Changing an antibody Fv against an archaeal KH domain protein

The target is a KH domain-containing protein from an unclassified Candidatus Hadarchaeia archaeon, and the sequence here may be just one domain of it. The site is mostly a surface of β-strands, bordered by helices and loops, that mixes hydrophobic and charged side chains.

Target sequence: MIALVVRRGEIRFAVGRGGKVVRALERRFQAKIRIVEEGTETRKLAQDLLTPAKLLGVNVLYAGGKKEYRVRVPHSHLKRLPASINGIQIVLAKLTNKNIKLAFE

Starting Fv: VH: QVQLKESGPGLVQPSQTLSLTCTVSGFSPTEYRDNWVRQATGRGLEWMGGVNSKGSTSYNSALKSRLTITRDTSKSQVFLKMHSLQSEDTATYYCARKEYGSSEDGTEEYAWGQGTTVTVSS VL: DIQMTQSPASLSASLGETVTIECRASEDIYNYLAWYQQKPGKSPQLLIYNAKDLLTGVPSRFSGSGSGTQYSLKINSLQSEDVASYFCQHQLYPPRTFGGGTKLELK

All interfaces here are predicted, and every gain or loss in binding is a computational model's judgment, not a measurement. Numbering is sequential along each chain, and binder residues are marked heavy or light.

At the start, light Y32 lies against target K101, L102 and F104 and hydrogen-bonds to target Q89. Heavy E31, heavy E109 and light D53 form salt bridges with target R72, R70 and K66, respectively. This design is the first running best.

1. What follows from heavy G101→S + light L55→A + light L92→R? The mutant is computed to be unfavorable and is dropped. Beforehand, light L92 in CDR-L3 rests on target F104, heavy G101 grazes target N59 and V60, and light L55 has no consistent partner. The mutant cannot be placed reliably, so its contacts are unknown. A charged arginine probably suits the phenyl ring less than leucine does, but the three changes are not separated.

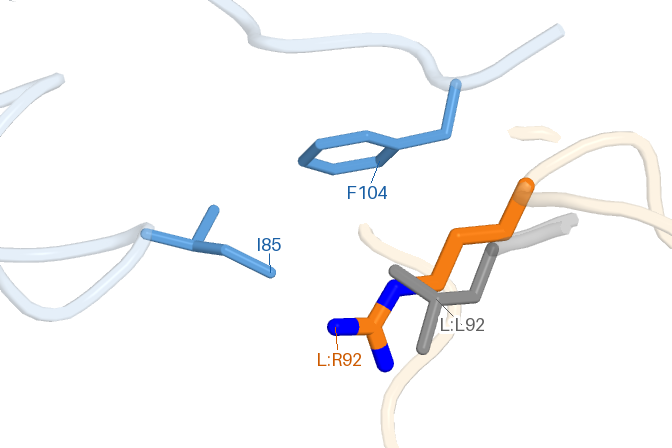
Light L92→R near target I85 and F104, with the old side chain gray, the new one orange and target residues blue. These views use one predicted model apiece and draw its polar contacts as dashes; the text follows the consensus of the predictions, so the two can differ.

2. How does heavy Y100→G + heavy S103→D + light L92→M fare? It gives a predicted loss. Heavy Y100 in CDR-H3 lies against target N59 and R72 and hydrogen-bonds to target E105, while heavy S103 skims target V60 and light L92 meets target F104. No dependable structure emerges for the mutant. Glycine cannot replace tyrosine's ring or hydroxyl, which makes it a likely cause, though the other changes may contribute.

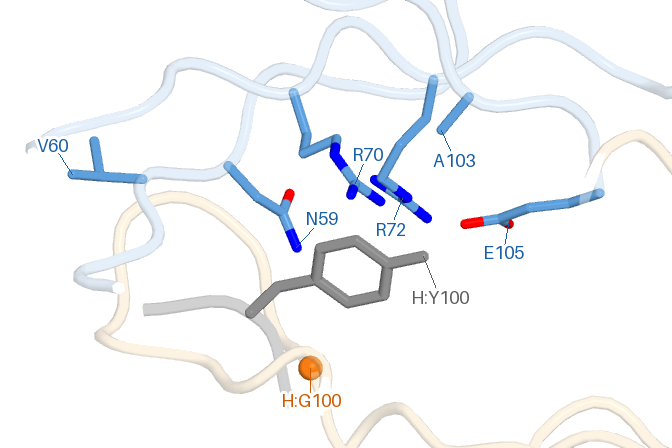
Heavy Y100→G among target N59, V60, R70, R72, A103 and E105.

3. What does the CDR-L3 charge reversal light R96→E do? It is computed to be unfavorable, so the start remains the running best. The arginine donates a hydrogen bond to the backbone of target F104. Glutamate cannot do that, and it may be repelled by neighboring target E105, although the mutant's placement is too uncertain to show this.

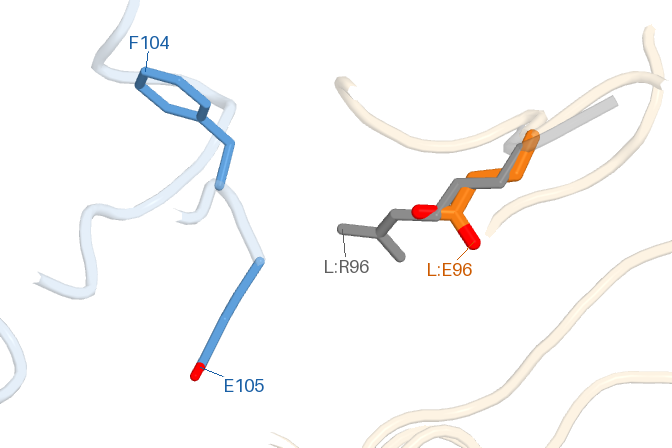
Light R96→E beside target F104 and E105.

4. What comes of light Y93→V, in the same loop? A predicted gain makes this mutant the running best. Tyrosine leans on target L78, whereas valine nestles against target H75, L78 and F104. The compact, branched side chain seems to fit this largely hydrophobic patch better than a long aromatic one.

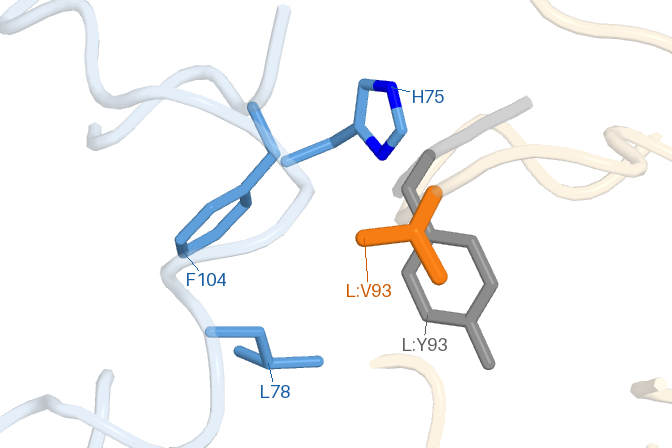
Light Y93→V with target H75, L78 and F104.

5. Where does heavy N52→R + light N31→D lead? The pair is computed to be favorable, and both changes are kept. In CDR-H2, heavy N52 only brushes target E105, while arginine settles against it, despite coming near the like charge of target R72. Light 31 in CDR-L1 grazes target K101 before and after. Each new charge sits near an opposite one, which may explain the result, but neither can be credited alone.

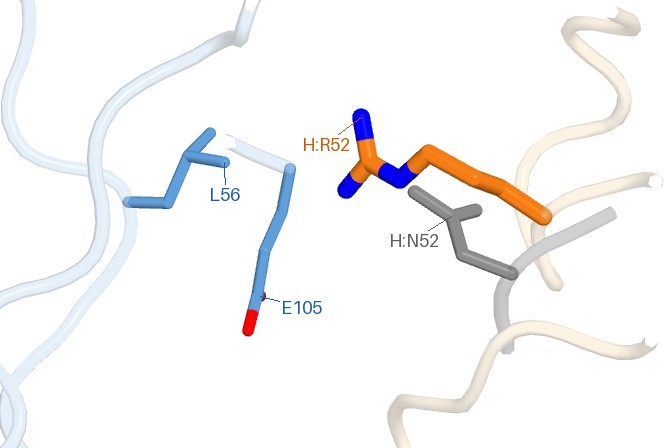
Heavy N52→R near target L56 and E105.

6. What is the effect of heavy T107→Y in CDR-H3? The result is a predicted loss, and threonine stays. Threonine lightly touches target V60 and Y62, while tyrosine keeps only the faint contact with V60. Elsewhere, heavy K98 gains a salt bridge to target E105. The ring finds no new packing, but the contacts do not clearly explain the loss.

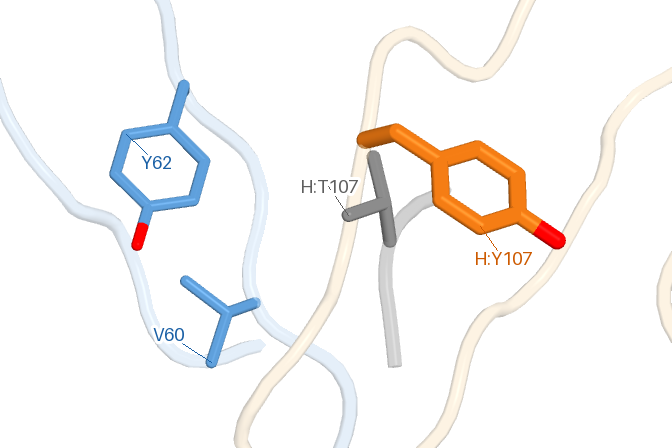
Heavy T107→Y beside target V60 and Y62.

7. What about the combination heavy T107→Y + heavy E109→Q? Predicted binding is about level with the running best, which stays. The tyrosine now skims target L61 and Y62, where threonine skims V60 and Y62. Heavy E109, also in CDR-H3, no longer holds its starting salt bridge in the running best, and glutamine finds no lasting partner either.

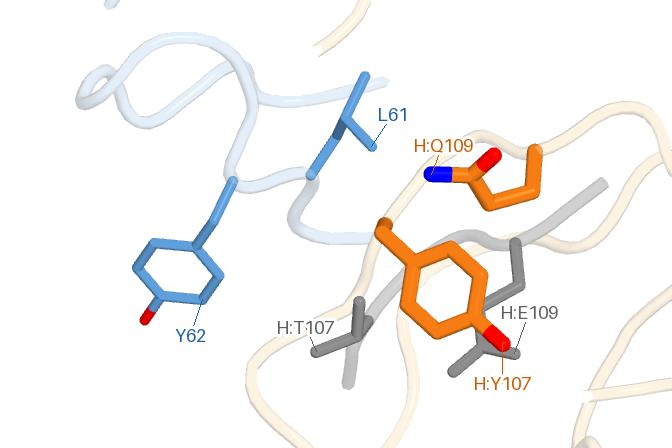
Heavy T107→Y + heavy E109→Q near target L61 and Y62, with the old binder laid onto the new pose.

8. What does heavy E109→Q do alone? It is computed to be roughly neutral and is not kept. Neither side chain engages the target consistently, so the charge appears dispensable here. The contacts leave unexplained why heavy T107→Y is tolerated alongside this change but not without it.

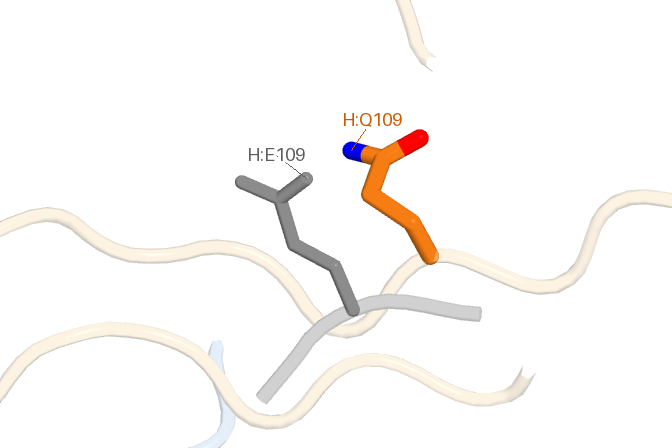
Heavy E109→Q, with no target residue close enough to be drawn.

9. How does heavy S102→P + heavy Y110→F + light L55→M compare? It brings a predicted gain, and all three changes enter the running best. In CDR-L2, light L55 hardly reaches target A63, whereas the longer, flexible methionine rests against it. Neither CDR-H3 position holds the target before or after, though proline may stiffen the loop. Elsewhere, heavy E104 comes to lie on target R43, and heavy R52 is no longer close to target R72. Any of the three changes could contribute.

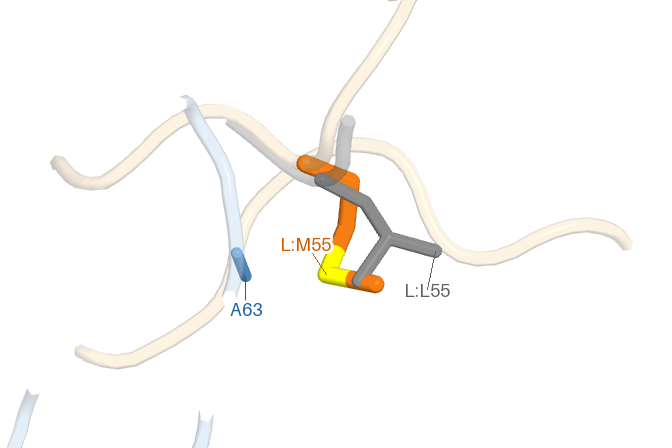
Light L55→M next to target A63.

10. What happens with light N50→Y in CDR-L2? A large predicted loss rules it out. Asparagine hydrogen-bonds to target E68 and lies against target K101. Tyrosine keeps the K101 contact but bonds to target Q89 instead. Meanwhile, light Y32 loses its packing with target K101, and light D53 loses both its packing and its salt bridge with target K66. The bulky ring apparently unsettles its neighbors.

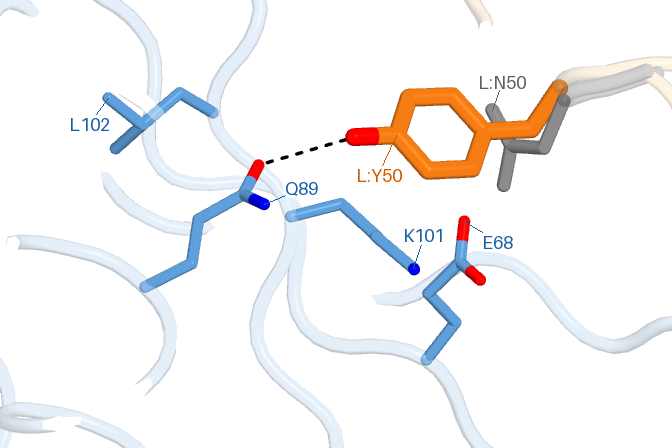
Light N50→Y among target E68, Q89, K101 and L102.

11. What results from heavy R33→I + heavy R52→V + light R96→V? Computed binding hardly moves, and the running best is retained. Isoleucine at heavy 33 in CDR-H1 sits against target E105, which the arginine only grazes. Heavy 52 gives up faint contacts with target L56 and E105, light 96 loses its bond to the target F104 backbone, and heavy E104 leaves target R43. Effects may cancel, but that backbone bond seems nonessential, which points to the negative charge as the trouble in mutant 3.

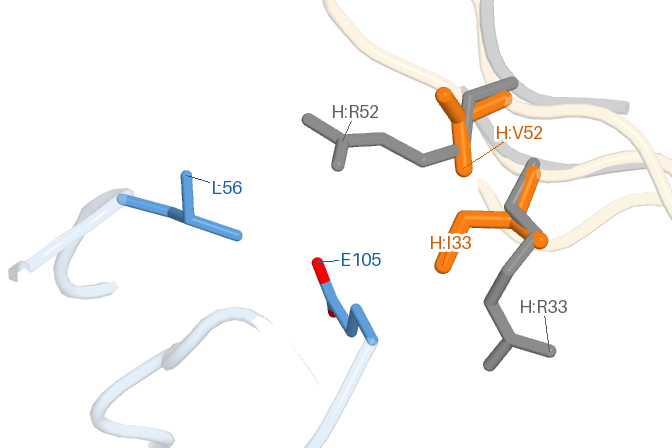
Heavy R33→I + heavy R52→V near target L56 and E105.

12. How does heavy T107→I + light N50→R turn out? It is computed to be unfavorable and is set aside. Heavy 107 rests on target Y62 either way. At light 50, arginine turns the hydrogen bond with target E68 into a salt bridge, but puts a positive charge against target K101. Light Y32 also loses its bond to target Q89 and its contact with K101. Crowding and repulsion plausibly outweigh the new bridge, though the heavy change may share the blame.

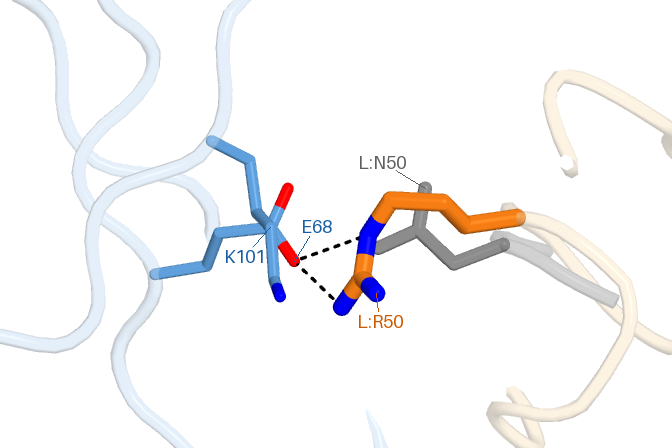
Light N50→R with target E68 and K101.

13. What do light M55→L + light V93→L do together? They produce a predicted loss, and neither is kept. Back as leucine, light 55 trades its packing with target A63 for a glancing touch on target G64. Light V93 now contacts only target H75, and leucine there adds target L78. However, heavy E104 slips off target R43, and light D53 stops resting on target K66. The reversal at light 55 may be responsible, but extra bulk at light 93 could also matter.

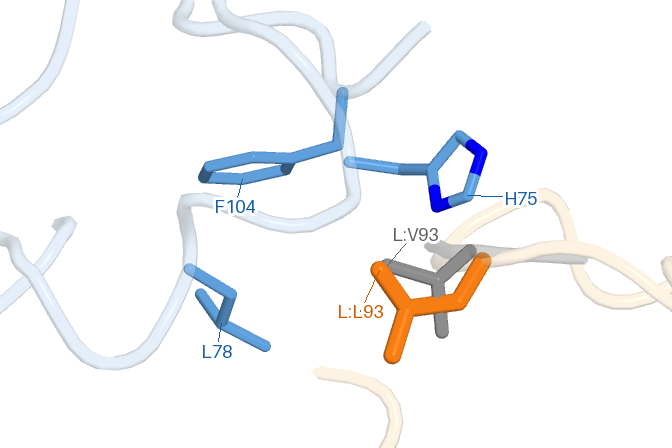
Light V93→L beside target H75, L78 and F104.

14. What is the outcome of heavy Y100→N + light N50→M? This mutant is computed to be strongly unfavorable. Asparagine at heavy 100 keeps the contact with target R72 and the bond to target E105, but loses the ring's packing with target N59 and E105. Methionine at light 50 still meets target K101 but cannot hydrogen-bond to target E68. Also gone are the contacts of heavy E104 with target R43 and light Y32 with target K101, and the heavy G106 backbone bond to target N59. Both changes remove interactions, so both may contribute.

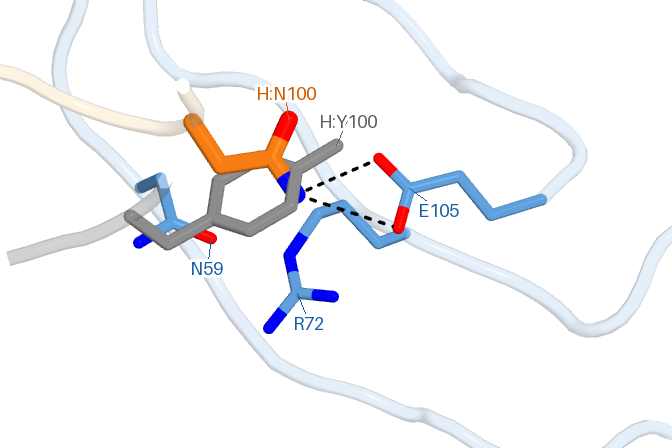
Heavy Y100→N near target N59, R72 and E105.

15. What does heavy E104→D in CDR-H3 bring? Predicted binding is essentially unchanged, so glutamate stays. It lies along target R43, near the like charge of target E41. The shorter aspartate keeps that packing, forms a salt bridge with R43 and avoids E41. The contacts do not explain why this tidier pairing earns nothing.

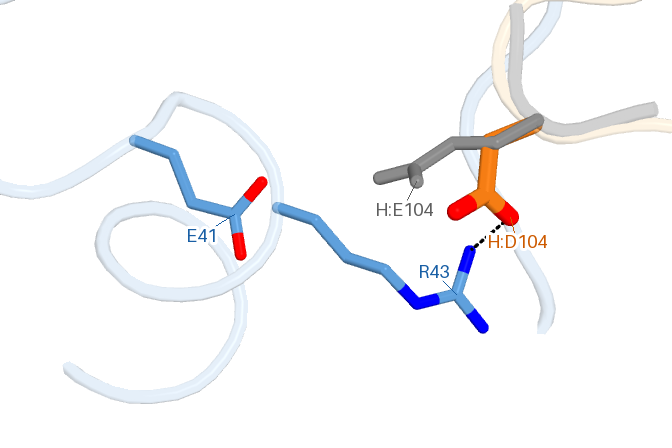
Heavy E104→D with target E41 and R43.

The overall best is mutant 9, a large predicted gain over the start, with a confidently modelled interface. It carries heavy N52→R + heavy S102→P + heavy Y110→F + light N31→D + light L55→M + light Y93→V.

Final Fv: VH: QVQLKESGPGLVQPSQTLSLTCTVSGFSPTEYRDNWVRQATGRGLEWMGGVRSKGSTSYNSALKSRLTITRDTSKSQVFLKMHSLQSEDTATYYCARKEYGPSEDGTEEFAWGQGTTVTVSS VL: DIQMTQSPASLSASLGETVTIECRASEDIYDYLAWYQQKPGKSPQLLIYNAKDLMTGVPSRFSGSGSGTQYSLKINSLQSEDVASYFCQHQLVPPRTFGGGTKLELK

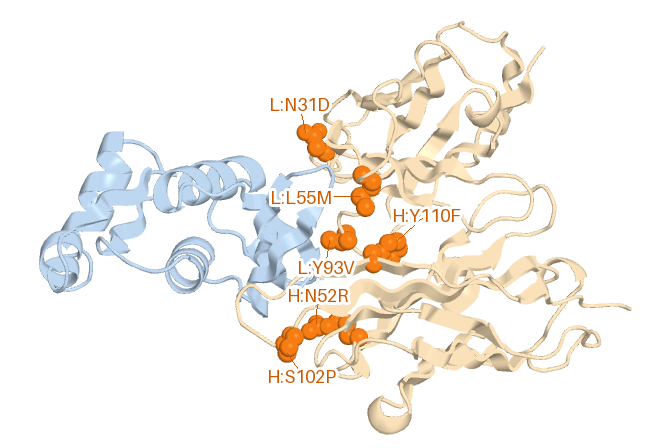
The whole final complex, with the target pale blue, the binder pale orange and side chains that differ from the start as orange spheres.

On the light chain, the predictions favor a small, polar asparagine at light 50, bonded to target E68. It leaves room for the light Y32 ring on target I85, K101, L102 and F104, and for acidic light D53 at target K66. They also favor nonpolar light L92, V93 and P94 over target H75, L78 and F104, with valine preferred to tyrosine at light 93, and possibly methionine at light 55 against target A63.

On the heavy chain, the favored design keeps aromatic heavy Y100 against target N59, R72 and E105, and pairs acidic heavy E31 and E108 with target R72 and R70. The backbone of heavy D105, G106 and E108 hydrogen-bonds along the target strand from V58 to V60.

The predictions argue against larger side chains at light 50, a negative charge at light 96 and tyrosine alone at heavy 107. Less certainly, since these changes come only in combinations, they also discourage shrinking heavy Y100 or replacing light L92.